Reading a nanobody interface, mutation by mutation

The target is a nucleotidyltransferase, or possibly one domain of it: MNWVVTGSLGFALQGVPVEPHDIDIQTDKEGAYEIERLFSEFVIKKVTFSSTEKIRSHFGALMIDGIKVEIMGDIQKKVNDEWEPPVDINRYKRFVQIEGMKIPVLDLEL

The starting binder is a nanobody of 126 residues: QVQLQESGGGLVQAGGSLRLSCAASGGTVYIFYMAWFRQAPGKAREFAAGIASPFSDTDYEDSVKGRFTISRDNAKNTMYLQMNSLKPEDTAVYYCAAIVEGTITRADLMKKVDYWGKGTQVTVSS

The predicted pose of the binder on its target:
């Protein structure tokens, strides 16, 4: 399963001075449905394709110990009226060492 | 199953400010998109501002852009609308709307609303 932490937590883990609120997980489409299946007892929103005019993904959510975890499979942004391809997570994955864990994060540099 | 409760409406002079809140309850439902609609006397209900997960992606009707700010506290399932530089034409009933999932465009937005609040009156005197 190919995934990274992103959003405010991903920024905070990489030294950006922000207060993390939720856990945001970016993955591919298959990874989003796999996370839903593996953590089915914590699901508060089943993974479905959801889109605005600017952003779309296979989007779901978990609640674990009072913390919301957002899951985004194949997240895409619209630029110049065209949907960009999903970010290549493997290319932009970095690891942050914290409390003896290696946490994959989406690199700030893209 | 989800209930939406608006608060923060009232009477304010032109140039003033109000902050609306919309609390979502119902426990286990995570909401993909929330929005404020407004309905002036004798007019159709219209979109004012919306906010989506992930990353709090915001959208504004042109007439409120730069004056209104939508935000969301996901931990509390609560959406806010900060309304600054209010004008008499902002007078309306403001409705909270929630869409659990799906594809959202301005053209289809009202048809896709899953839950509506009861509305809160905002009155801007000249």
């Amino acid at each position: 399963m190919n995934w990274v932490v992103t959003g405010s937590l991903g920024f905070a883990l990489q030294g950006v001075p922000v207060e993390p609120h939720d856990i945001d997980i970016q993955t591919d489409k298959e990874g989003a449905y796999e996370i839903e299946r593996l953590f089915s007892e914590f699901v508060i929103k089943k993974v479905t394709f959801s889109s605005t005019e600017k952003i779309r993904s296979h989007f779901g959510a978990l609640m674990i110990d009072g913390i919301k975890v957002e899951i985004m499979g194949d997240i895409q942004k619209k630029v110049n009226d065209e949907w960009e391809p999903p970010v290549d997570i493997n290319r932009y994955k970095r690891f942050v060492q914290i409390e003896g864990m290696k946490i994959p994060v989406l690199d700030l540099e893209l | 199953q989800v209930q939406l409760q608006e608060s923060g409406g009232g009477l304010v002079q032109a140039g003033g400010s109000l902050r609306l809140s919309c609390a979502a309850s119902g426990g286990t439902v995570y909401i993909f998109y929330m929005a404020w609609f407004r309905q002036a006397p004798g007019k159709a209900r219209e979109f004012a501002a919306g906010i989506a997960s992930p990353f709090s992606d915001t959208d504004y009707e042109d007439s409120v852009k730069g004056r209104f700010t939508i935000s969301r506290d996901n931990a509390k399932n609560t959406m806010y609308l900060q309304m600054n530089s209010l004008k008499p034409e902002d007078t309306a009933v403001y409705y909270c709307a929630a869409i659990v999932e799906g594809t959202i465009t301005r053209a289809d937005l009202m048809k896709k609303v899953d839950y509506w609040g009861k509305g809160t009156q905002v009155t801007v005197s000249s």

The site covers target strands bearing Thr48 to Ser51, Phe59, Glu70 and Met72, and loops bearing Lys45, Thr52 to Ile55, and Ile75. The binder meets it mainly through its three variable loops, CDR1, CDR2 and CDR3. Numbering is sequential along each chain, with no antibody scheme, and mutated residues are always the binder's. All structures and effects here are a model's predictions, plausible but unverified by experiment. Each candidate is built on the best design so far, the current lead, and compared with it.

The first candidate has isoleucine in place of Pro54 and leucine in place of Phe55, both in CDR2. The proline packs on target Phe59 and Met72, the phenylalanine on target Thr6, Met72 and Ile75. With these mutations, the binder is expected to bind more tightly. Ile54 adds target Ile55 and Ile75 to its partners, while Leu55 trades Thr6 for Ile55. Branched aliphatic chains probably fit this hydrophobic patch well. The pair becomes the current lead.

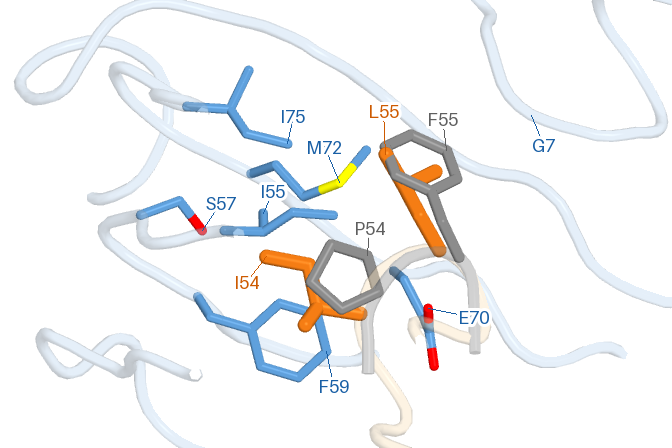
Isoleucine for Pro54 and leucine for Phe55 near target Ile55, Phe59, Met72 and Ile75, with old side chains gray, new ones orange and target residues blue. In every panel, a dashed line is a polar contact in that particular model; the text counts only contacts that most of the models share.

Next come alanine in place of Asp57 and aspartate in place of CDR3's Ile104. Asp57 hydrogen-bonds to target Thr52 and salt-bridges to target Lys54; Ile104 makes backbone hydrogen bonds with target Ser51 and Glu53. Predicted binding strength seems about level with the current lead, which stays. Ala57 touches only target Ile55, and Asp104 merely grazes the surface. Binder Asp59 takes over the salt bridge, perhaps offsetting these losses.

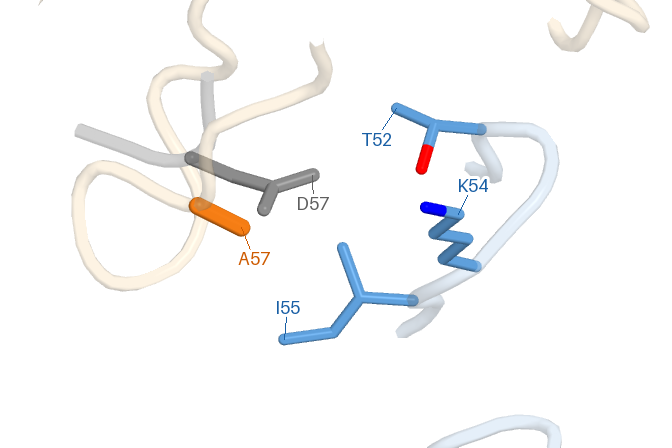
Alanine for Asp57, beside target Thr52, Lys54 and Ile55.

Now take glycine in place of Thr58, whose backbone bonds to target Lys54, and aspartate in place of Glu101, which only brushes target Lys45 and Thr48. The computed verdict is destabilizing for binding. Gly58 keeps its bond, and Asp101 gains a salt bridge to Lys45 and a hydrogen bond to Thr48. However, binder Leu55 leaves target Met72 and Ile75, so the flexible glycine may loosen CDR2.

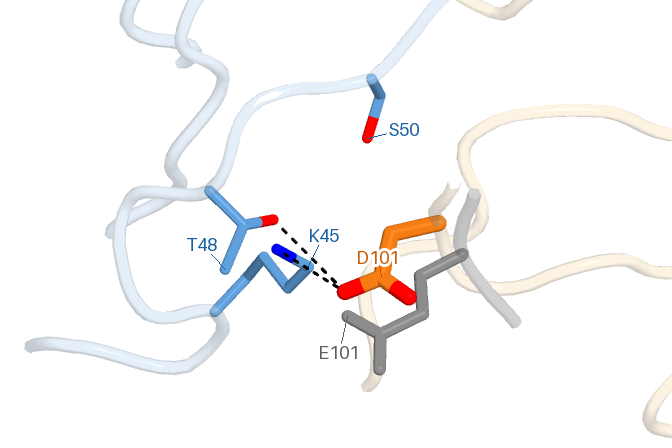
Aspartate for Glu101, beside target Lys45, Thr48 and Ser50.

Consider threonine in place of Ile54, on the hydrophobic patch, with tyrosine in place of Ile104, backbone-bonded to target Ser51 and Glu53. For this candidate, we'd expect weaker binding than the current lead's. Thr54 loses target Ile75; Tyr104 packs on target Thr52 but loses the Glu53 bond. A smaller, more polar residue plausibly suits the patch less well, though either mutation could be responsible.

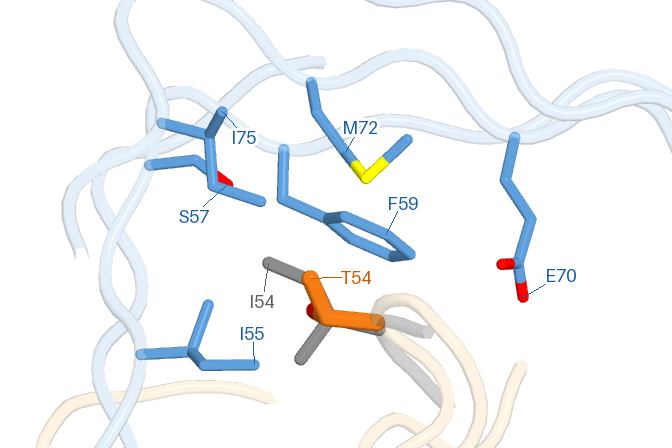
Threonine for Ile54, among target Ile55, Phe59, Met72 and Ile75.

Another candidate carries phenylalanine in place of Ile54 and tyrosine in place of Asp57, changing both a contact with the patch and the partner of target Thr52 and Lys54. With these, the binder is expected to bind far less tightly. Phe54 misses target Ile75, Tyr57 offers packing without aspartate's polar bonds, and binder Thr58 lets go of Lys54. Two rings introduced so close together may strain CDR2.

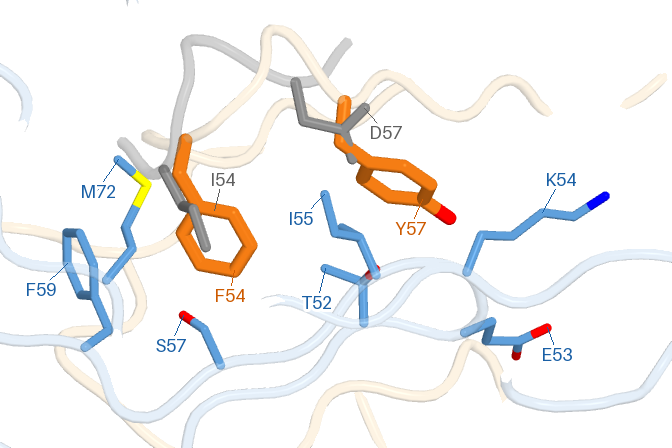
Phenylalanine for Ile54 and tyrosine for Asp57, near target Thr52, Lys54, Ile55 and Phe59.

We turn to asparagine in place of Ser53, which rests on target Phe59, and threonine in place of Arg106, whose backbone bonds to target Glu53. Modelled binding strength seems lower than for the current lead. Both new residues keep those interactions, and little shifts elsewhere, so the contacts do not explain the decline.

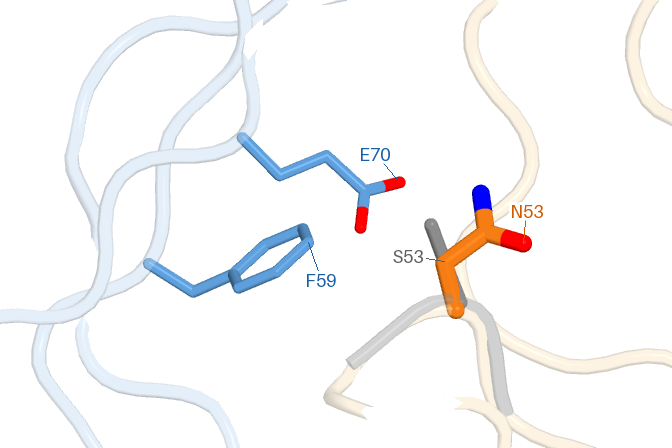
Asparagine for Ser53, beside target Phe59 and Glu70.

Phenylalanine in place of Tyr30 now accompanies phenylalanine in place of Ile54, on the patch. Tyr30, in CDR1, lies against target Ile44, Lys45, Phe59, Ala61 and Lys68 and hydrogen-bonds to target Glu70. The predicted verdict is roughly neutral for binding, and the lead stays. Phe30 keeps the packing but lacks the hydroxyl for Glu70, while Phe54 exchanges target Ile75 for Ser50 and Thr52. A ring at 54 thus seems tolerable in this setting.

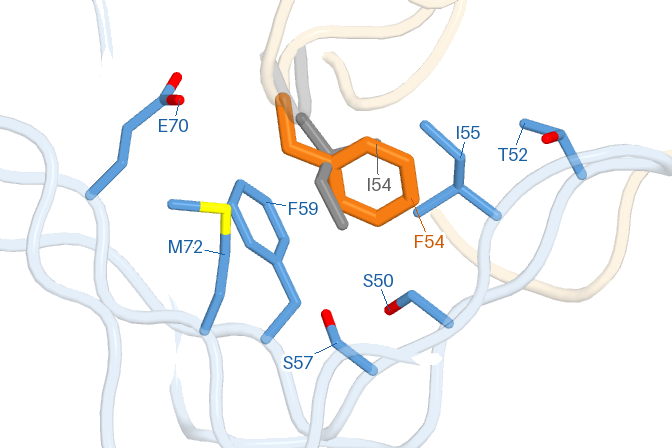
Phenylalanine for Ile54, among target Ser50, Thr52, Ile55, Phe59 and Met72.

The next candidate puts arginine in place of Asp57, the salt-bridge partner of target Lys54, and leucine in place of Ile104, backbone-bonded to target Ser51 and Glu53. We'd expect much weaker binding than the current lead's. The model cannot place this binder reliably, so its contacts are unknown. Repulsion between the arginine and Lys54 is one possible cause.

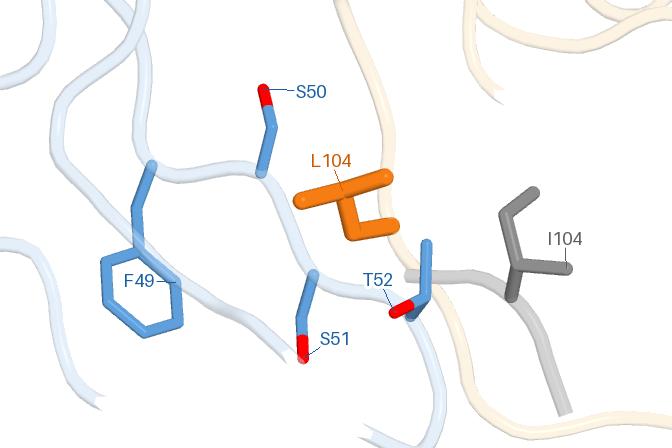
Leucine for Ile104, laid onto the earlier design's pose near target Ser51 and Thr52.

Take histidine in place of Tyr33, which packs on target Thr52, and asparagine in place of Arg106, backbone-bonded to target Glu53. With these mutations, the binder is expected to bind far less tightly. No trustworthy arrangement of the complex emerges. Both positions face the same target loop and may help steady it, but their effects cannot be separated.

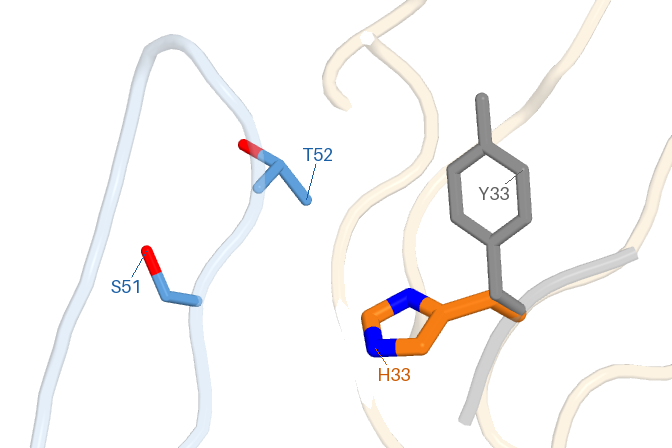
Histidine for Tyr33, laid onto the earlier design's pose near target Ser51 and Thr52.

Next are tyrosine in place of Phe32 and leucine in place of Gly102. Phe32 covers target Ser50, Ser51, Thr52 and Phe59, while Gly102 bonds backbone to backbone with Ser51. Predicted binding strength seems lower than for the current lead. Leu102 keeps its bond, but Tyr32 loses Ser51 and Thr52. There may be little room for extra atoms along this strand.

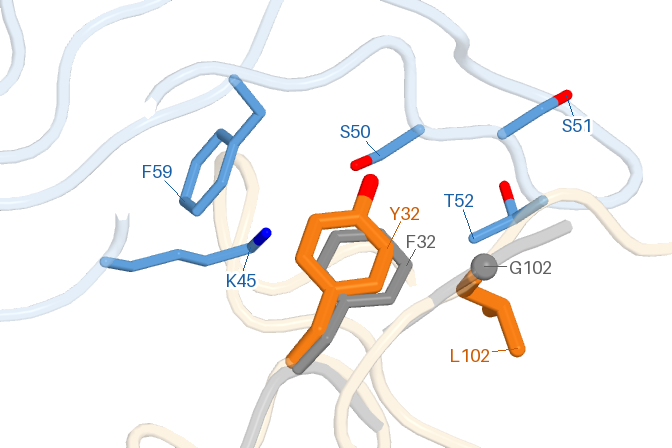
Tyrosine for Phe32 and leucine for Gly102, near target Ser50, Ser51, Thr52 and Phe59.

Within CDR3, consider leucine in place of Val100, which has no lasting target contact, and leucine in place of Ile104, backbone-bonded to target Ser51 and Glu53. The computed verdict is stabilizing for binding. Leu100 just grazes target Lys45, and Leu104 keeps only the Ser51 bond. Elsewhere, binder Thr103 reaches target Phe49, and binder Asp59 escapes the like charge of Glu53, so the gain may be indirect. This becomes the current lead, which also casts suspicion on Arg57, Leu104's earlier companion.

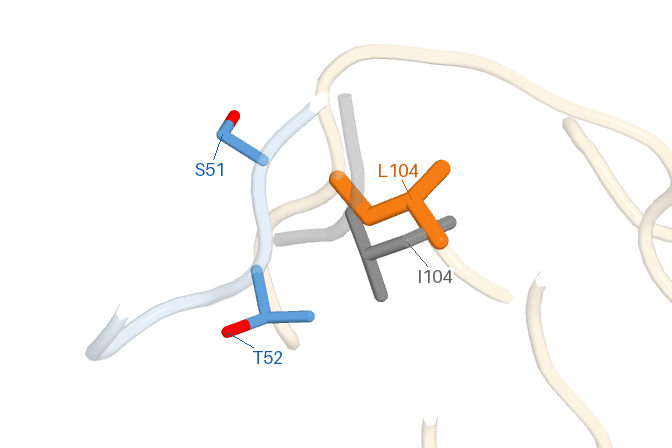
Leucine for Ile104, beside target Ser51 and Thr52.

Now come valine in place of Ile54, on the patch, and alanine in place of Gly102, backbone-bonded to target Ser51. We'd expect weaker binding than the current lead's. Ala102 keeps the bond and adds packing on target Ser50, but Val54 holds only target Phe59 and Met72. Being one carbon shorter, valine probably underfills the patch, although alanine may share the cost.

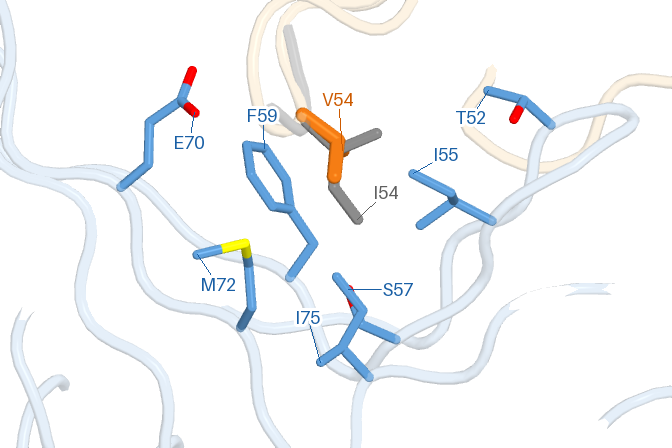
Valine for Ile54, among target Ile55, Phe59, Met72 and Ile75.

Another candidate has tyrosine in place of Leu55, which touches target Asp24, Met72 and Ile75, and lysine in place of Arg106, which packs and backbone-bonds against target Glu53. With these, the binder is expected to bind far less tightly. Tyr55 gains a hydrogen bond to target Gln26 and packing on Ile55 and Lys77, while Lys106 keeps only its backbone bond. Binder Ile54 loses Met72, and binder Asp59 again approaches Glu53. The ring may displace its neighbors, despite its own added contacts.

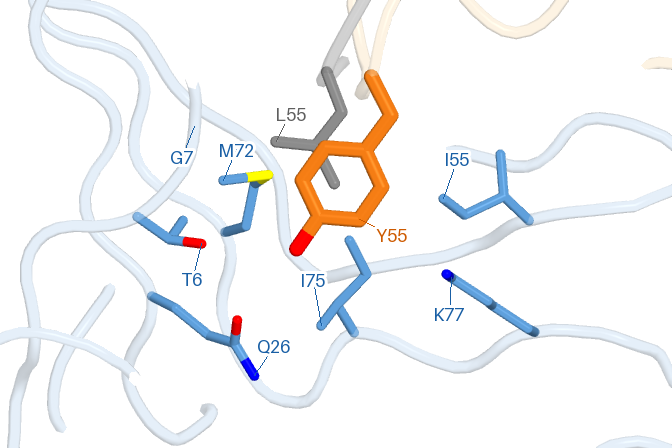
Tyrosine for Leu55, among target Gln26, Ile55, Met72, Ile75 and Lys77.

We move to valine in place of Tyr30, with its broad packing and bond to target Glu70, and arginine in place of Gly102, backbone-bonded to target Ser51. Modelled binding strength seems far below the current lead's. The binder has no dependable placement. Losing a broad ring and crowding the strand are both plausible causes.

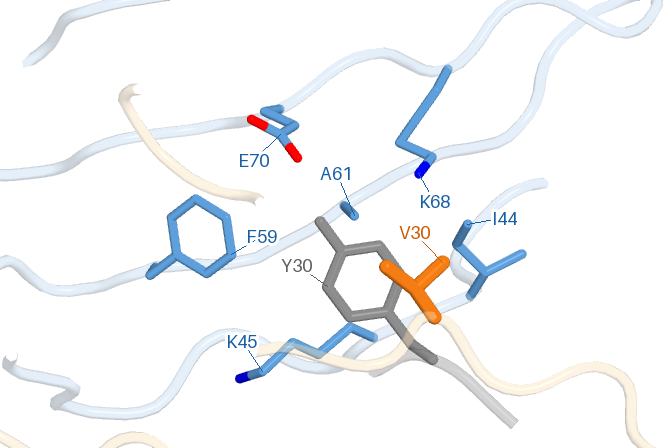
Valine for Tyr30, laid onto the earlier design's pose near target Ile44, Phe59, Ala61 and Glu70.

Then comes arginine in place of Tyr30, which packs on target Ile44, Lys45, Phe59 and Ala61, with serine in place of Glu101, lightly touching target Lys45 and Thr48. The predicted verdict is strongly destabilizing for binding. Again the complex is too uncertain to inspect. Adding a positive charge and removing a negative one near Lys45 is probably unfavorable.

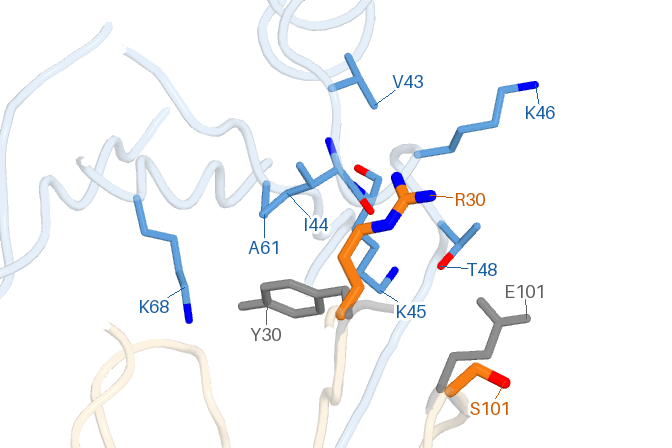
Arginine for Tyr30 and serine for Glu101, laid onto the earlier design's pose near target Ile44, Lys45, Thr48 and Lys68.

Take glutamine in place of Asp57, bonded to target Thr52 and Lys54, and lysine in place of Leu104, backbone-bonded to target Ser51. We'd expect much weaker binding than the current lead's. Gln57 keeps the Thr52 bond, and binder Asp59 assumes the salt bridge. Lys104 scarcely meets the target, however, and both it and binder Gly102 lose their Ser51 bonds. The likeliest reading is that CDR3 peels off the strand.

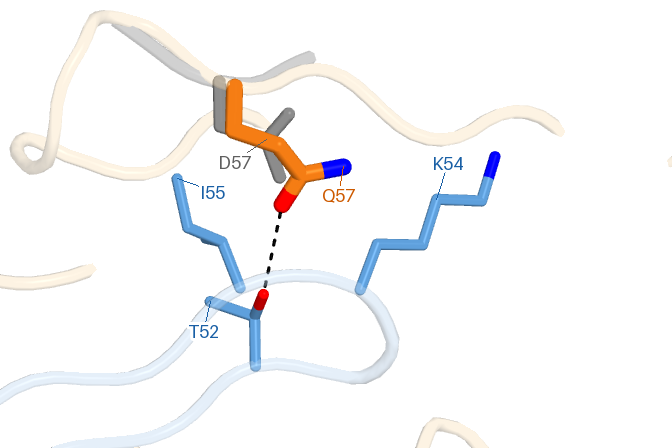
Glutamine for Asp57, beside target Thr52, Lys54 and Ile55.

Consider tryptophan in place of Glu101, which brushes target Lys45 and Thr48, and glutamine in place of Leu104, backbone-bonded to target Ser51. With these mutations, the binder is expected to bind far less tightly. The model settles on no convincing complex. A bulky ring at 101 and a polar chain at 104 could each disturb CDR3.

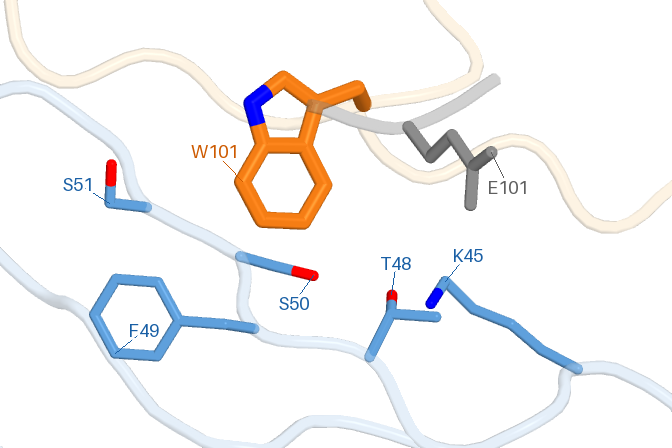
Tryptophan for Glu101, laid onto the earlier design's pose near target Lys45, Thr48 and Ser50.

Now tyrosine in place of Asp57, bonded to target Thr52 and Lys54, joins aspartate in place of Glu101, barely reaching target Lys45 and Thr48. Predicted binding strength seems higher than for the current lead. Tyr57 packs on target Lys54, Ile55 and Lys77. Asp101 salt-bridges to Lys45 and hydrogen-bonds to target Thr48 and Ser50, and binder Leu104 gains a backbone bond with target Glu53. The shorter acid probably sits better among these polar groups. Both mutations appeared earlier in weaker candidates, so context seems to matter. This becomes the current lead.

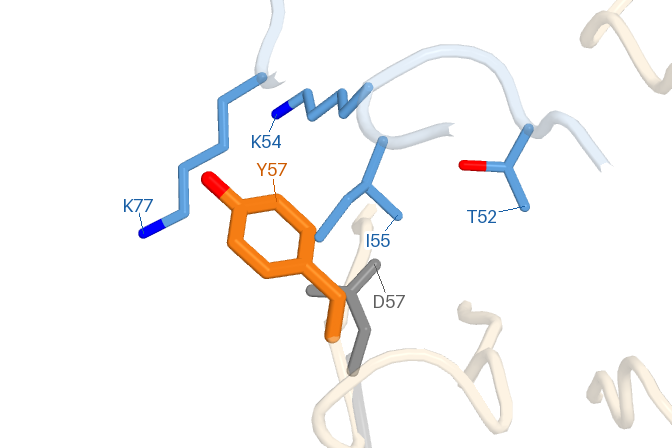
Tyrosine for Asp57, beside target Thr52, Lys54, Ile55 and Lys77.

Next, glutamine in place of Ile54, on the patch, accompanies aspartate in place of Leu104, backbone-bonded to target Ser51 and Glu53. The computed verdict is destabilizing for binding. Gln54 still packs and adds hydrogen bonds to target Ser57 and the Ser50 backbone, but Asp104 loses its bonds and binder Asp101 loses target Thr48. The new bonds may not repay burying an amide and loosening CDR3.

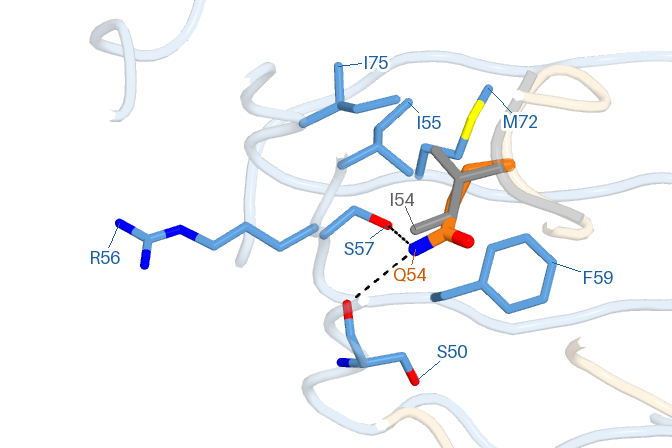
Glutamine for Ile54, among target Ser50, Ile55, Ser57, Phe59 and Met72.

The best design overall carries Ile54, Leu55, Tyr57, Leu100, Asp101 and Leu104. Its interface is modelled with confidence, and it is predicted to bind far better than the starting nanobody.

Its sequence is: QVQLQESGGGLVQAGGSLRLSCAASGGTVYIFYMAWFRQAPGKAREFAAGIASILSYTDYEDSVKGRFTISRDNAKNTMYLQMNSLKPEDTAVYYCAAILDGTLTRADLMKKVDYWGKGTQVTVSS

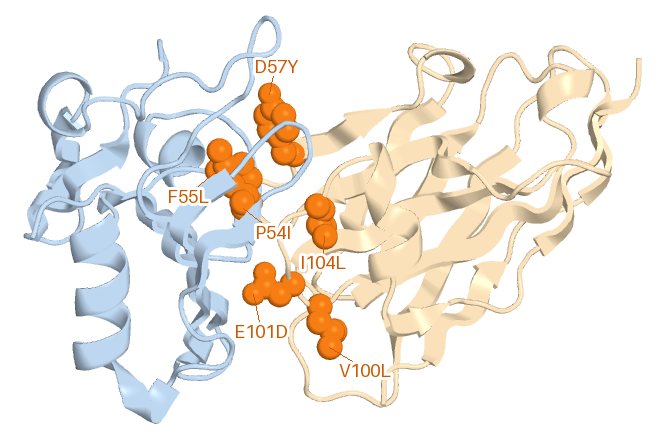
The final complex, with the target pale blue, the binder pale orange and side chains that differ from the start as orange spheres.

What does this target want? Because mutations came in pairs, single-position lessons remain inferences. The predictions favor branched hydrophobic residues at binder positions 54 and 55, against target Ile55, Phe59, Met72 and Ile75. They favor aromatic rings at 30, 32 and 33, spanning target Ile44, Phe59 and Thr52. Near target Lys54, they favor Tyr57 for packing, with binder Asp59 supplying the salt bridge. In CDR3, they favor aspartate at 101 facing target Lys45, glycine at 102 and leucines at 100 and 104, with Arg106 retained and the backbone bonded to target Ser51 and Glu53.

The predictions discourage small or polar residues at 54, rings at both 54 and 57, side chains at 102, charged residues at 104 that lose the backbone bonds, and positive charges facing the target's lysines.